# Design review: a nanobody against a KTSC domain-containing protein

The starting design was a 122-residue nanobody (VHH) that sat against a KTSC domain-containing protein from Pseudomonadota, at a site made mostly of loops.

Target sequence: MNSTKWEELRLAMYAIEPAPRYRCMTIAGHYSEEDAEWFYHFRAGGYDDIRYIDIFAEGQSHREQVRRALKKIHLPGEETVEGFRVYGYALPGQSLDYL

Starting nanobody: EVQVVESGGGLVQPGGSLRLSCAASGFPPSYTIDRFGWYRQAPGNQHERVAIIKLSGITKYPDSVKGRFTISRDNAKNTGYLQMNSLKSEDTAVYYCATILRLPNGHLVLYWGQGTQVTVSS

The two are predicted to dock like this:
């Protein structure tokens, strides 16, 4: 996923009140601590190392807000039990759908 | 079947040099190599990115290797290289190549090599 799509995601999540919590999985296999600060923390270090991000939603109304925002961007990802996963990179044999 | 094969690791004295190679093969001509990345893991440590090179030619290095390591790519050979100069004992690790292919649909797929050991010791 290119940097333009990551910036669109960042700003879309920042605009939601409350901002959803998230965790990043890196290419190297480091899974970050949970954060909710999208404007400064999310873009720190750039986007090249993001394998995927898990976005967490609180309740049905919040989940629907997040889903709507993600669908506007047209991102490779999937719904999860706790929210959504957006992929920077697929693994071999993995087929990615768009949200 | 996509294959990523590293080579060029070995034992070297401090101050020495090594050149690692990462050969990618087994994919259709419609795929492109979006980028090569070199990562390393020393015992007891997390993996660290030490270099990345994009198809555009853009490179990035962390401060720990900047000025000593140089990543390059030969697109005709589908091969990435890591030139490691002024090696230190702290550079001792298994070095892994990450090859990222861009599919025709625009998706990026991550392939790892098997790793090659680099040991810097007197």

All structures and binding outcomes here were computed predictions, not measurements. Residues are numbered sequentially along each chain, without an antibody numbering scheme.

In the binder's CDR3, Leu108 and Leu110 made backbone-to-backbone hydrogen bonds with target Ala90, while the loop's side chains covered target Ile27, Tyr89 through Pro92, Leu96 and Tyr98. Framework residues Tyr39, His47 and Trp112 lay against the patch formed by target Ile27 and Ala28. Binder Arg35, Lys54 and Lys60 formed salt bridges with target Asp48, and binder Arg49 paired with target Asp49.

Each round was compared with the reference, meaning the best design up to that point.

## Round 1: I52V, K54R and N105T

These replacements were likely detrimental to binding, and the starting design remained the reference. Binder Arg54 kept the salt bridge to target Asp48, but Val52 and Thr105 lost their predecessors' glancing contacts with target Asp48 and Tyr98, respectively. Binder Arg49 and Lys60 also lost their salt bridges, suggesting that the charged patch was disturbed.

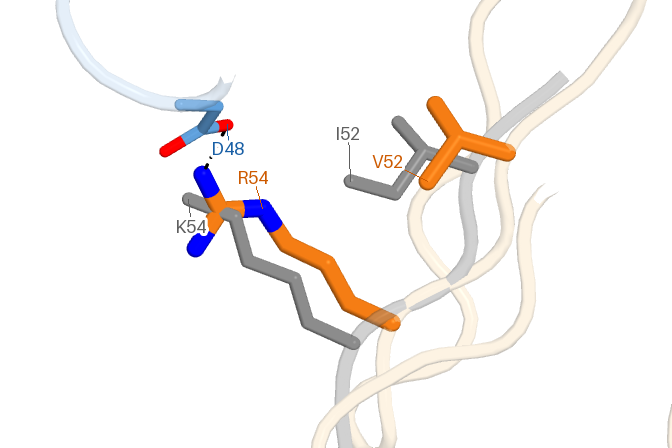
K54R and I52V beside target Asp48, with old side chains in gray, new ones in orange and the target in blue. Dashes in these pictures mark polar contacts in a single prediction; the discussion ignores those that don't recur across predictions.

## Round 2: K54R

The K54R variant was predicted to bind about as well as the reference and was not kept. Arginine, positively charged like lysine, preserved this CDR2 position's salt bridge to target Asp48, although binder Trp112 lost its packing against target Ile27. K54R alone therefore did not account for the previous loss.

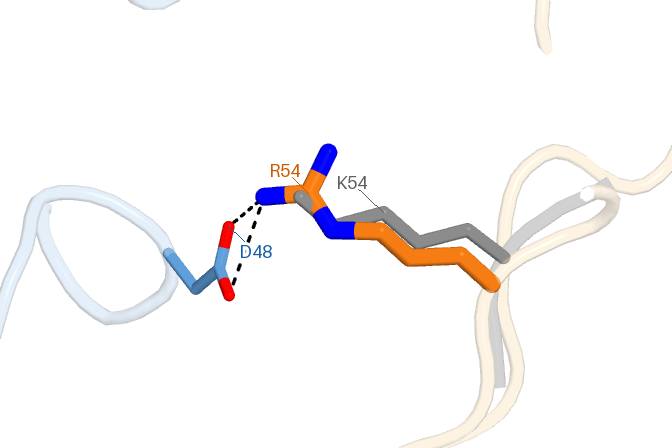
K54R next to target Asp48.

## Round 3: L108I and L110G

With L108I and L110G, the binder was expected to grip the target far worse, and both were dropped. These CDR3 leucines had rested on target Tyr89 and Ile27 while their backbones bonded to Ala90. The variant could not be placed reliably. Glycine may have removed packing and loosened the loop, but its effect was not separated from that of isoleucine.

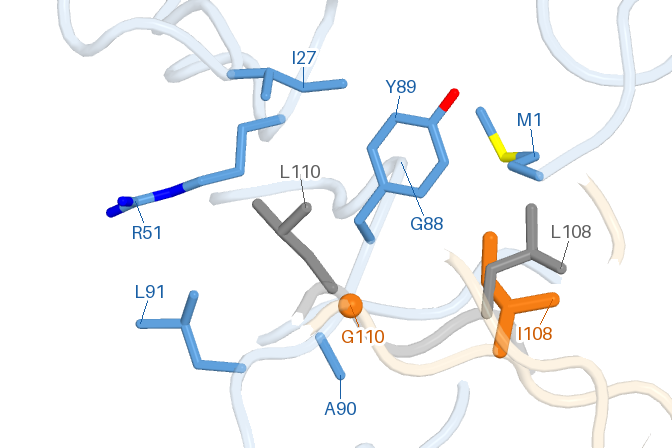
L110G and L108I overlaid on the reference pose, near target Ile27, Tyr89 and Ala90.

## Round 4: L108G

Here L108G kept predicted binding steady, and the reference stood. Glycine gave up the packing on target Tyr89 but retained the backbone bond to Ala90. Elsewhere, binder Gln46 and His47 gained contacts with target His30, binder Arg35 traded its salt bridge for a hydrogen bond to the backbone of target Asp48, and binder Tyr39 lost its bond to target Asp49. Either the leucine side chain was dispensable or these shifts compensated for it.

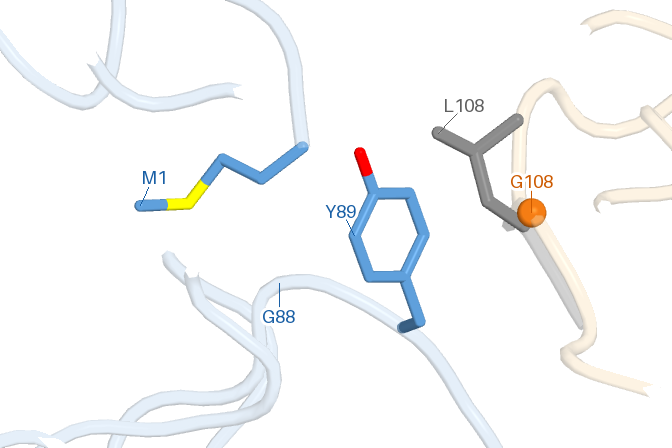
L108G with target Met1, Gly88 and Tyr89.

## Round 5: L103E and H107V

According to the structural model, L103E and H107V increased binding, and this variant became the reference. Position 103 in CDR3 had no lasting target contact before or after. Binder His107 had packed against target Leu96 and Tyr98 and hydrogen-bonded to the latter, whereas valine only grazed those residues and Ala90. The contacts did not explain the gain.

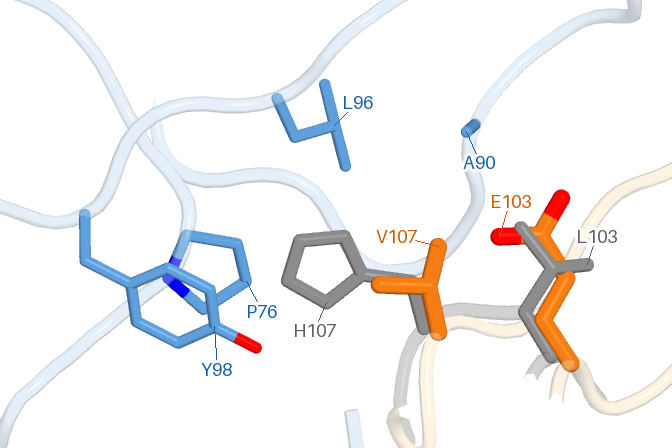
H107V and L103E with target Pro76, Ala90, Leu96 and Tyr98.

## Round 6: R35N, L101I and V107L

The computed verdict on these replacements was improved binding, and all were carried forward. Binder Leu107 settled against target Ala90 and Leu96, plausibly because its longer side chain reached a nonpolar surface that valine had only brushed. Binder position 101 stayed out of steady contact.

In CDR1, Asn35 gave up arginine's salt bridge to target Asp48 and hydrogen bond to Tyr89. Meanwhile, binder Arg49 gained a salt bridge to that aspartate, Lys54 packed against it, and His47 gained a backbone hydrogen bond to target His30. No single replacement could be credited.

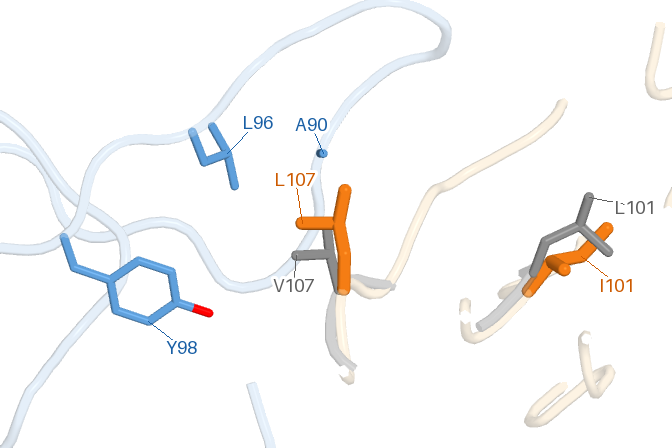
V107L and L101I with target Ala90, Leu96 and Tyr98.

## Round 7: L108V, V109F and Y111W

This CDR3 combination was likely very detrimental to binding and was discarded. In the reference, binder Leu108 lay on target Met1 and Tyr89, Val109 on target Ala90, Leu91 and Pro92, and Tyr111 on target Pro92. No dependable binding arrangement emerged for the variant. The larger aromatic side chains may have crowded the target loop.

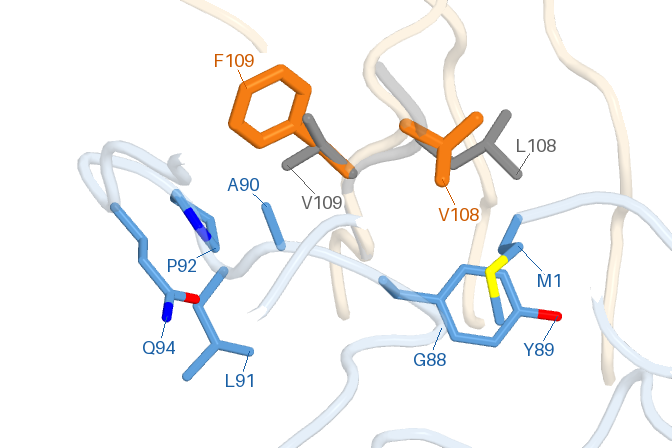
L108V and V109F with target Met1 and the stretch from Gly88 to Pro92.

## Round 8: I100M

The I100M variant was modelled as a weaker binder than the reference, so isoleucine stayed. Both side chains at this CDR3 position lay against target Tyr89. Binder Leu110 gained contact with that tyrosine, while Leu107 lost its packing on target Leu96. The longer, more flexible methionine may have changed how the loop was seated.

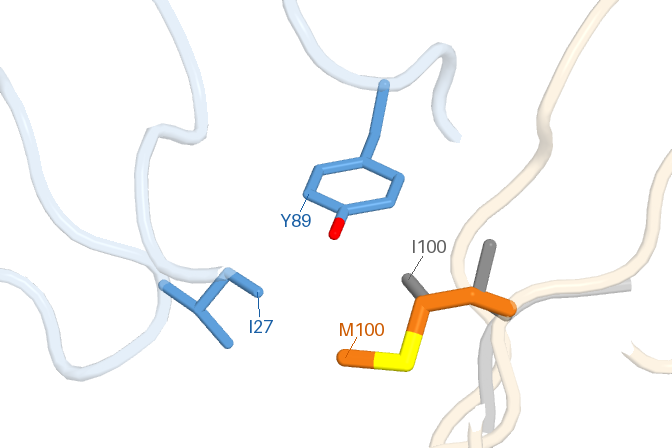
I100M with target Ile27 and Tyr89.

## Round 9: L108H

With L108H, the binder's predicted grip worsened, and the replacement was not kept. Histidine preserved the backbone bond to target Ala90 and the packing on Tyr89, but lost leucine's contact with target Met1. A rigid, polar ring probably suited this largely nonpolar spot less well.

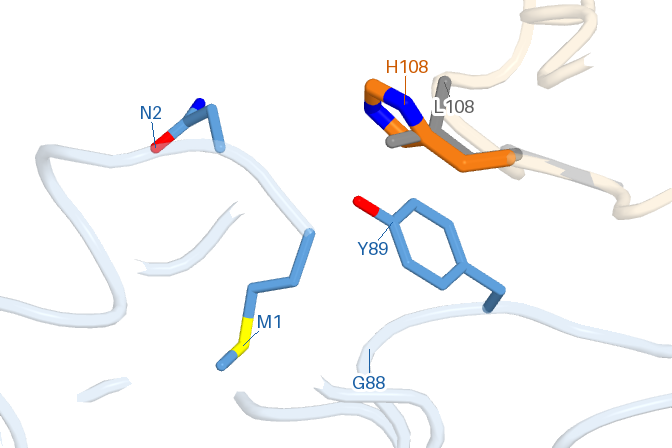
L108H with target Met1, Asn2, Gly88 and Tyr89.

## Round 10: V109L

Here V109L sharply lowered computed binding, and valine was retained. It had fitted against target Ala90, Leu91 and Pro92, whereas leucine merely skimmed Ala90. Binder Leu110 picked up target Leu91, but binder Leu107 and Arg49 lost their packing on target Leu96 and Asp49, respectively. Since valine and leucine are both hydrophobic, the result pointed to shape: leucine is longer and branches farther from the backbone.

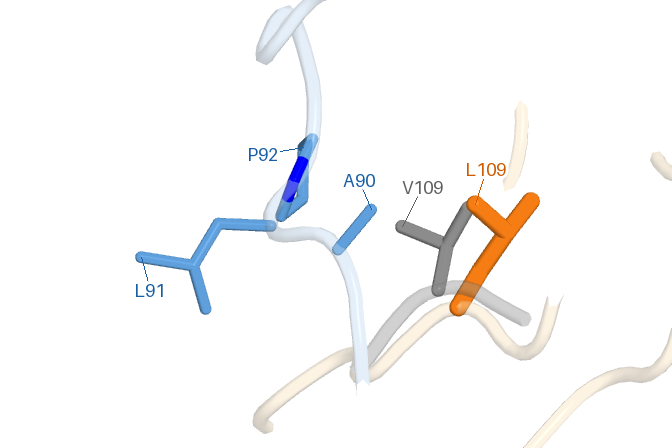
V109L beside target Ala90, Leu91 and Pro92.

## Round 11: K54R, V109I and Y111F

In the model, these replacements decreased binding, leaving the reference unchanged. Binder Ile109 and Phe111 kept their predecessors' contacts around target Pro92. Binder Arg54 still paired with target Asp48 but no longer packed against it, and Arg49 lost its salt bridges to target Asp48 and Asp49. As in round 1, disruption of the charged patch was a plausible cause.

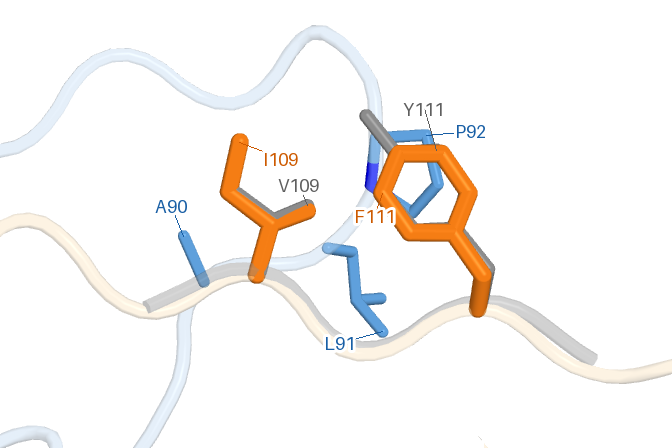
V109I and Y111F with target Ala90, Leu91 and Pro92.

## Round 12: L108F

The predicted verdict on L108F was worsened binding, so leucine remained. Phenylalanine reproduced the packing on target Met1 and Tyr89 and the backbone bond to Ala90, and the contacts thus offered no explanation. Together with L108H, the result suggested that a ring fitted poorly here regardless of polarity.

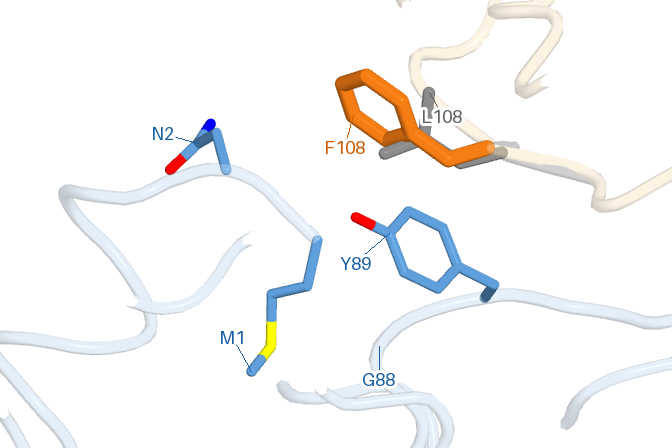
L108F with target Met1, Asn2, Gly88 and Tyr89.

## Round 13: I52R, I100F and L110W

Relative to the reference, this set was likely to harm binding severely, and it was set aside. Binder Ile52, Ile100 and Leu110 had rested against target Asp48, Tyr89 and Ile27, respectively. The variant's position on the target was too uncertain to assign contacts. Every replacement added bulk at an occupied site, so crowding was a reasonable guess.

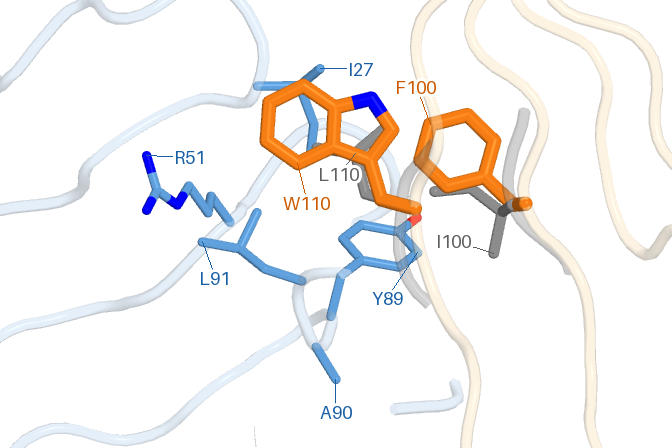
L110W and I100F near target Ile27, Arg51, Tyr89 and Ala90.

## Round 14: L107W, V109Y and L110F

This variant was predicted to be a much weaker binder and was not adopted. Aromatic rings replaced the aliphatic CDR3 side chains that had covered target Ile27, Ala90 through Pro92, and Leu96, and no trustworthy pose resulted. The rings may have kept the binder's backbone from approaching target Ala90. Given round 10, V109Y was a suspect, though it was not tested alone.

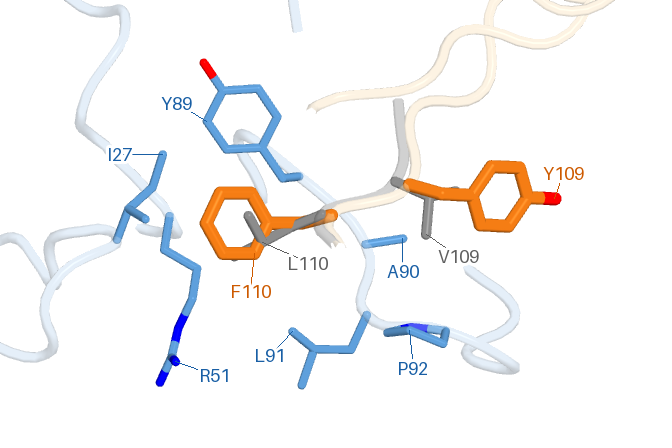
L110F and V109Y superimposed on the reference pose, near target Ile27 and Tyr89 through Pro92.

## Round 15: I52R and Y111I

With I52R and Y111I, the binder was expected to hold the target far less well, and neither was kept. Binder Ile52 had lain against target Asp48 and Tyr111 against target Pro92, but the variant could not be positioned with confidence. Arginine may have been too large despite its complementary charge, or isoleucine may have been a poor substitute for an aromatic face against proline.

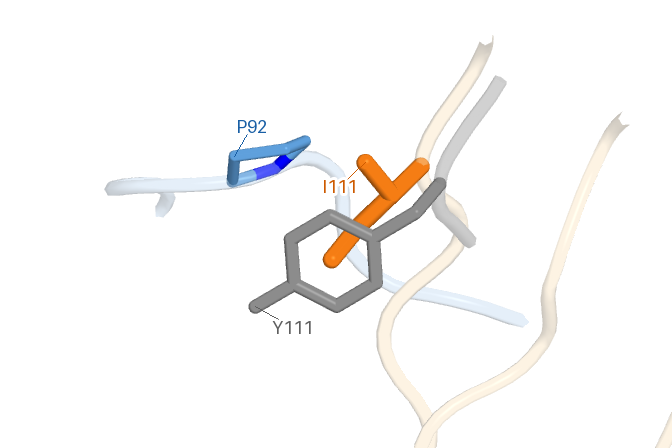
Y111I beside target Pro92.

## Round 16: K54L

Here K54L raised predicted binding and gave a new reference. Lysine had packed against target Asp48 and formed a salt bridge with it, while leucine made only marginal contact, so the contacts alone did not explain the gain. With binder Arg49 and Lys60 already paired to that aspartate, another positive charge may have cost more in repulsion and lost hydration than it returned. That reading also fitted the neutral result for K54R.

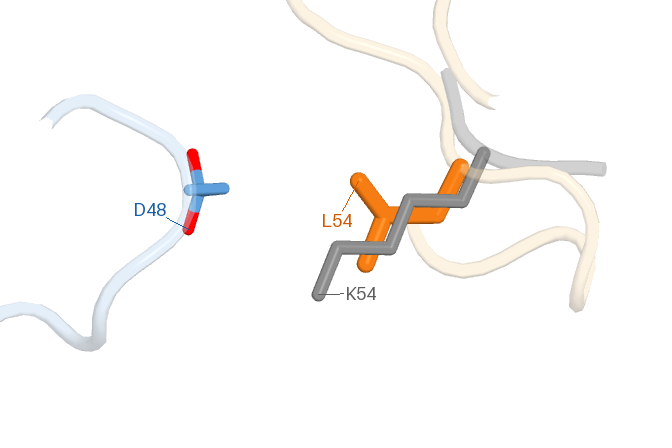
K54L beside target Asp48.

## Round 17: K60R and L108W

The modelled verdict on K60R and L108W was greatly worsened binding, and the reference stood. In CDR2, Arg60 kept the salt bridge to target Asp48. Binder Trp108 retained leucine's contacts and added target Asn2, so no lost contact accounted for the drop. It echoed the earlier results for rings at position 108, although K60R could have contributed.

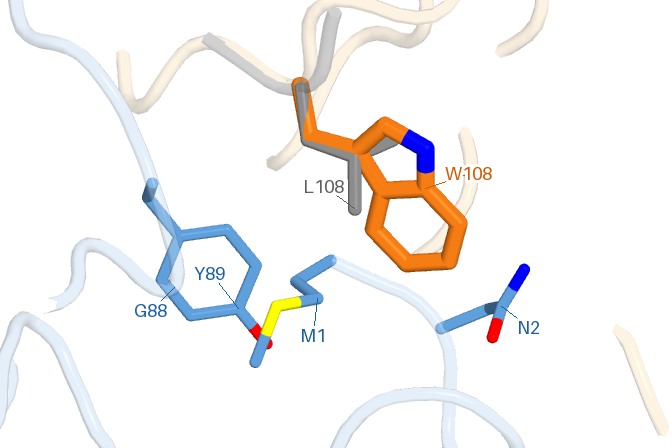
L108W with target Met1, Asn2, Gly88 and Tyr89.

## The design with R35N, K54L, L101I, L103E and H107L

The best design overall came from round 16 and included the replacements from rounds 5 and 6, with position 107 reaching leucine by way of valine. It was predicted to bind far better than the start, and its interface was modelled with confidence.

Final nanobody: EVQVVESGGGLVQPGGSLRLSCAASGFPPSYTIDNFGWYRQAPGNQHERVAIILLSGITKYPDSVKGRFTISRDNAKNTGYLQMNSLKSEDTAVYYCATIIREPNGLLVLYWGQGTQVTVSS

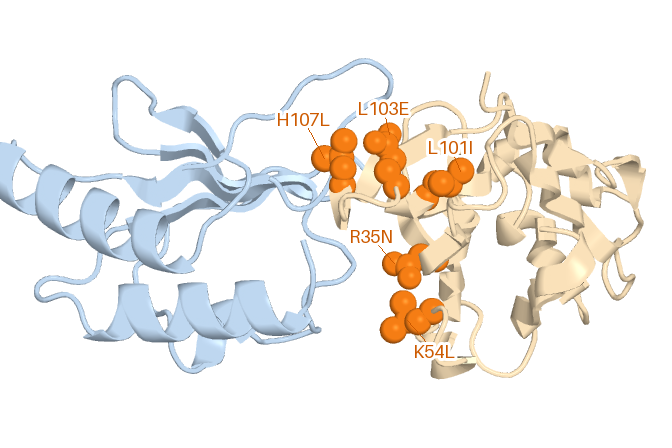
The whole final complex, with the target in pale blue, the binder in pale orange and side chains that differ from the start as orange spheres.

## What this target wants from a binder

The predictions favored a closely fitted CDR3, with the backbone at positions 108 and 110 hydrogen-bonded to target Ala90. The preferred side chains were mostly aliphatic: Ile100 on target Tyr89, Leu107 on target Ala90 and Leu96, Leu108 on target Met1 and Tyr89, and Leu110 on target Ile27. Compact Val109 fitted target Ala90 through Pro92, with binder Tyr111 also covering the proline.

At target Asp48 and Asp49, the favored design used binder Arg49 and Lys60 for salt bridges, Ile52 for packing and uncharged leucine at position 54. Framework residues Tyr39, Gln46, His47 and Trp112 covered target Ile27, Ala28 and His30, but were never varied.

The predictions argued against leucine at binder position 109, methionine at 100 and rings at 108, where even glycine had been tolerated in the starting design. Arginine at 52 and replacements at 110 or 111 also accompanied losses, though only in combinations. Above all, they favored preserving the shape of CDR3 over adding bulk to it.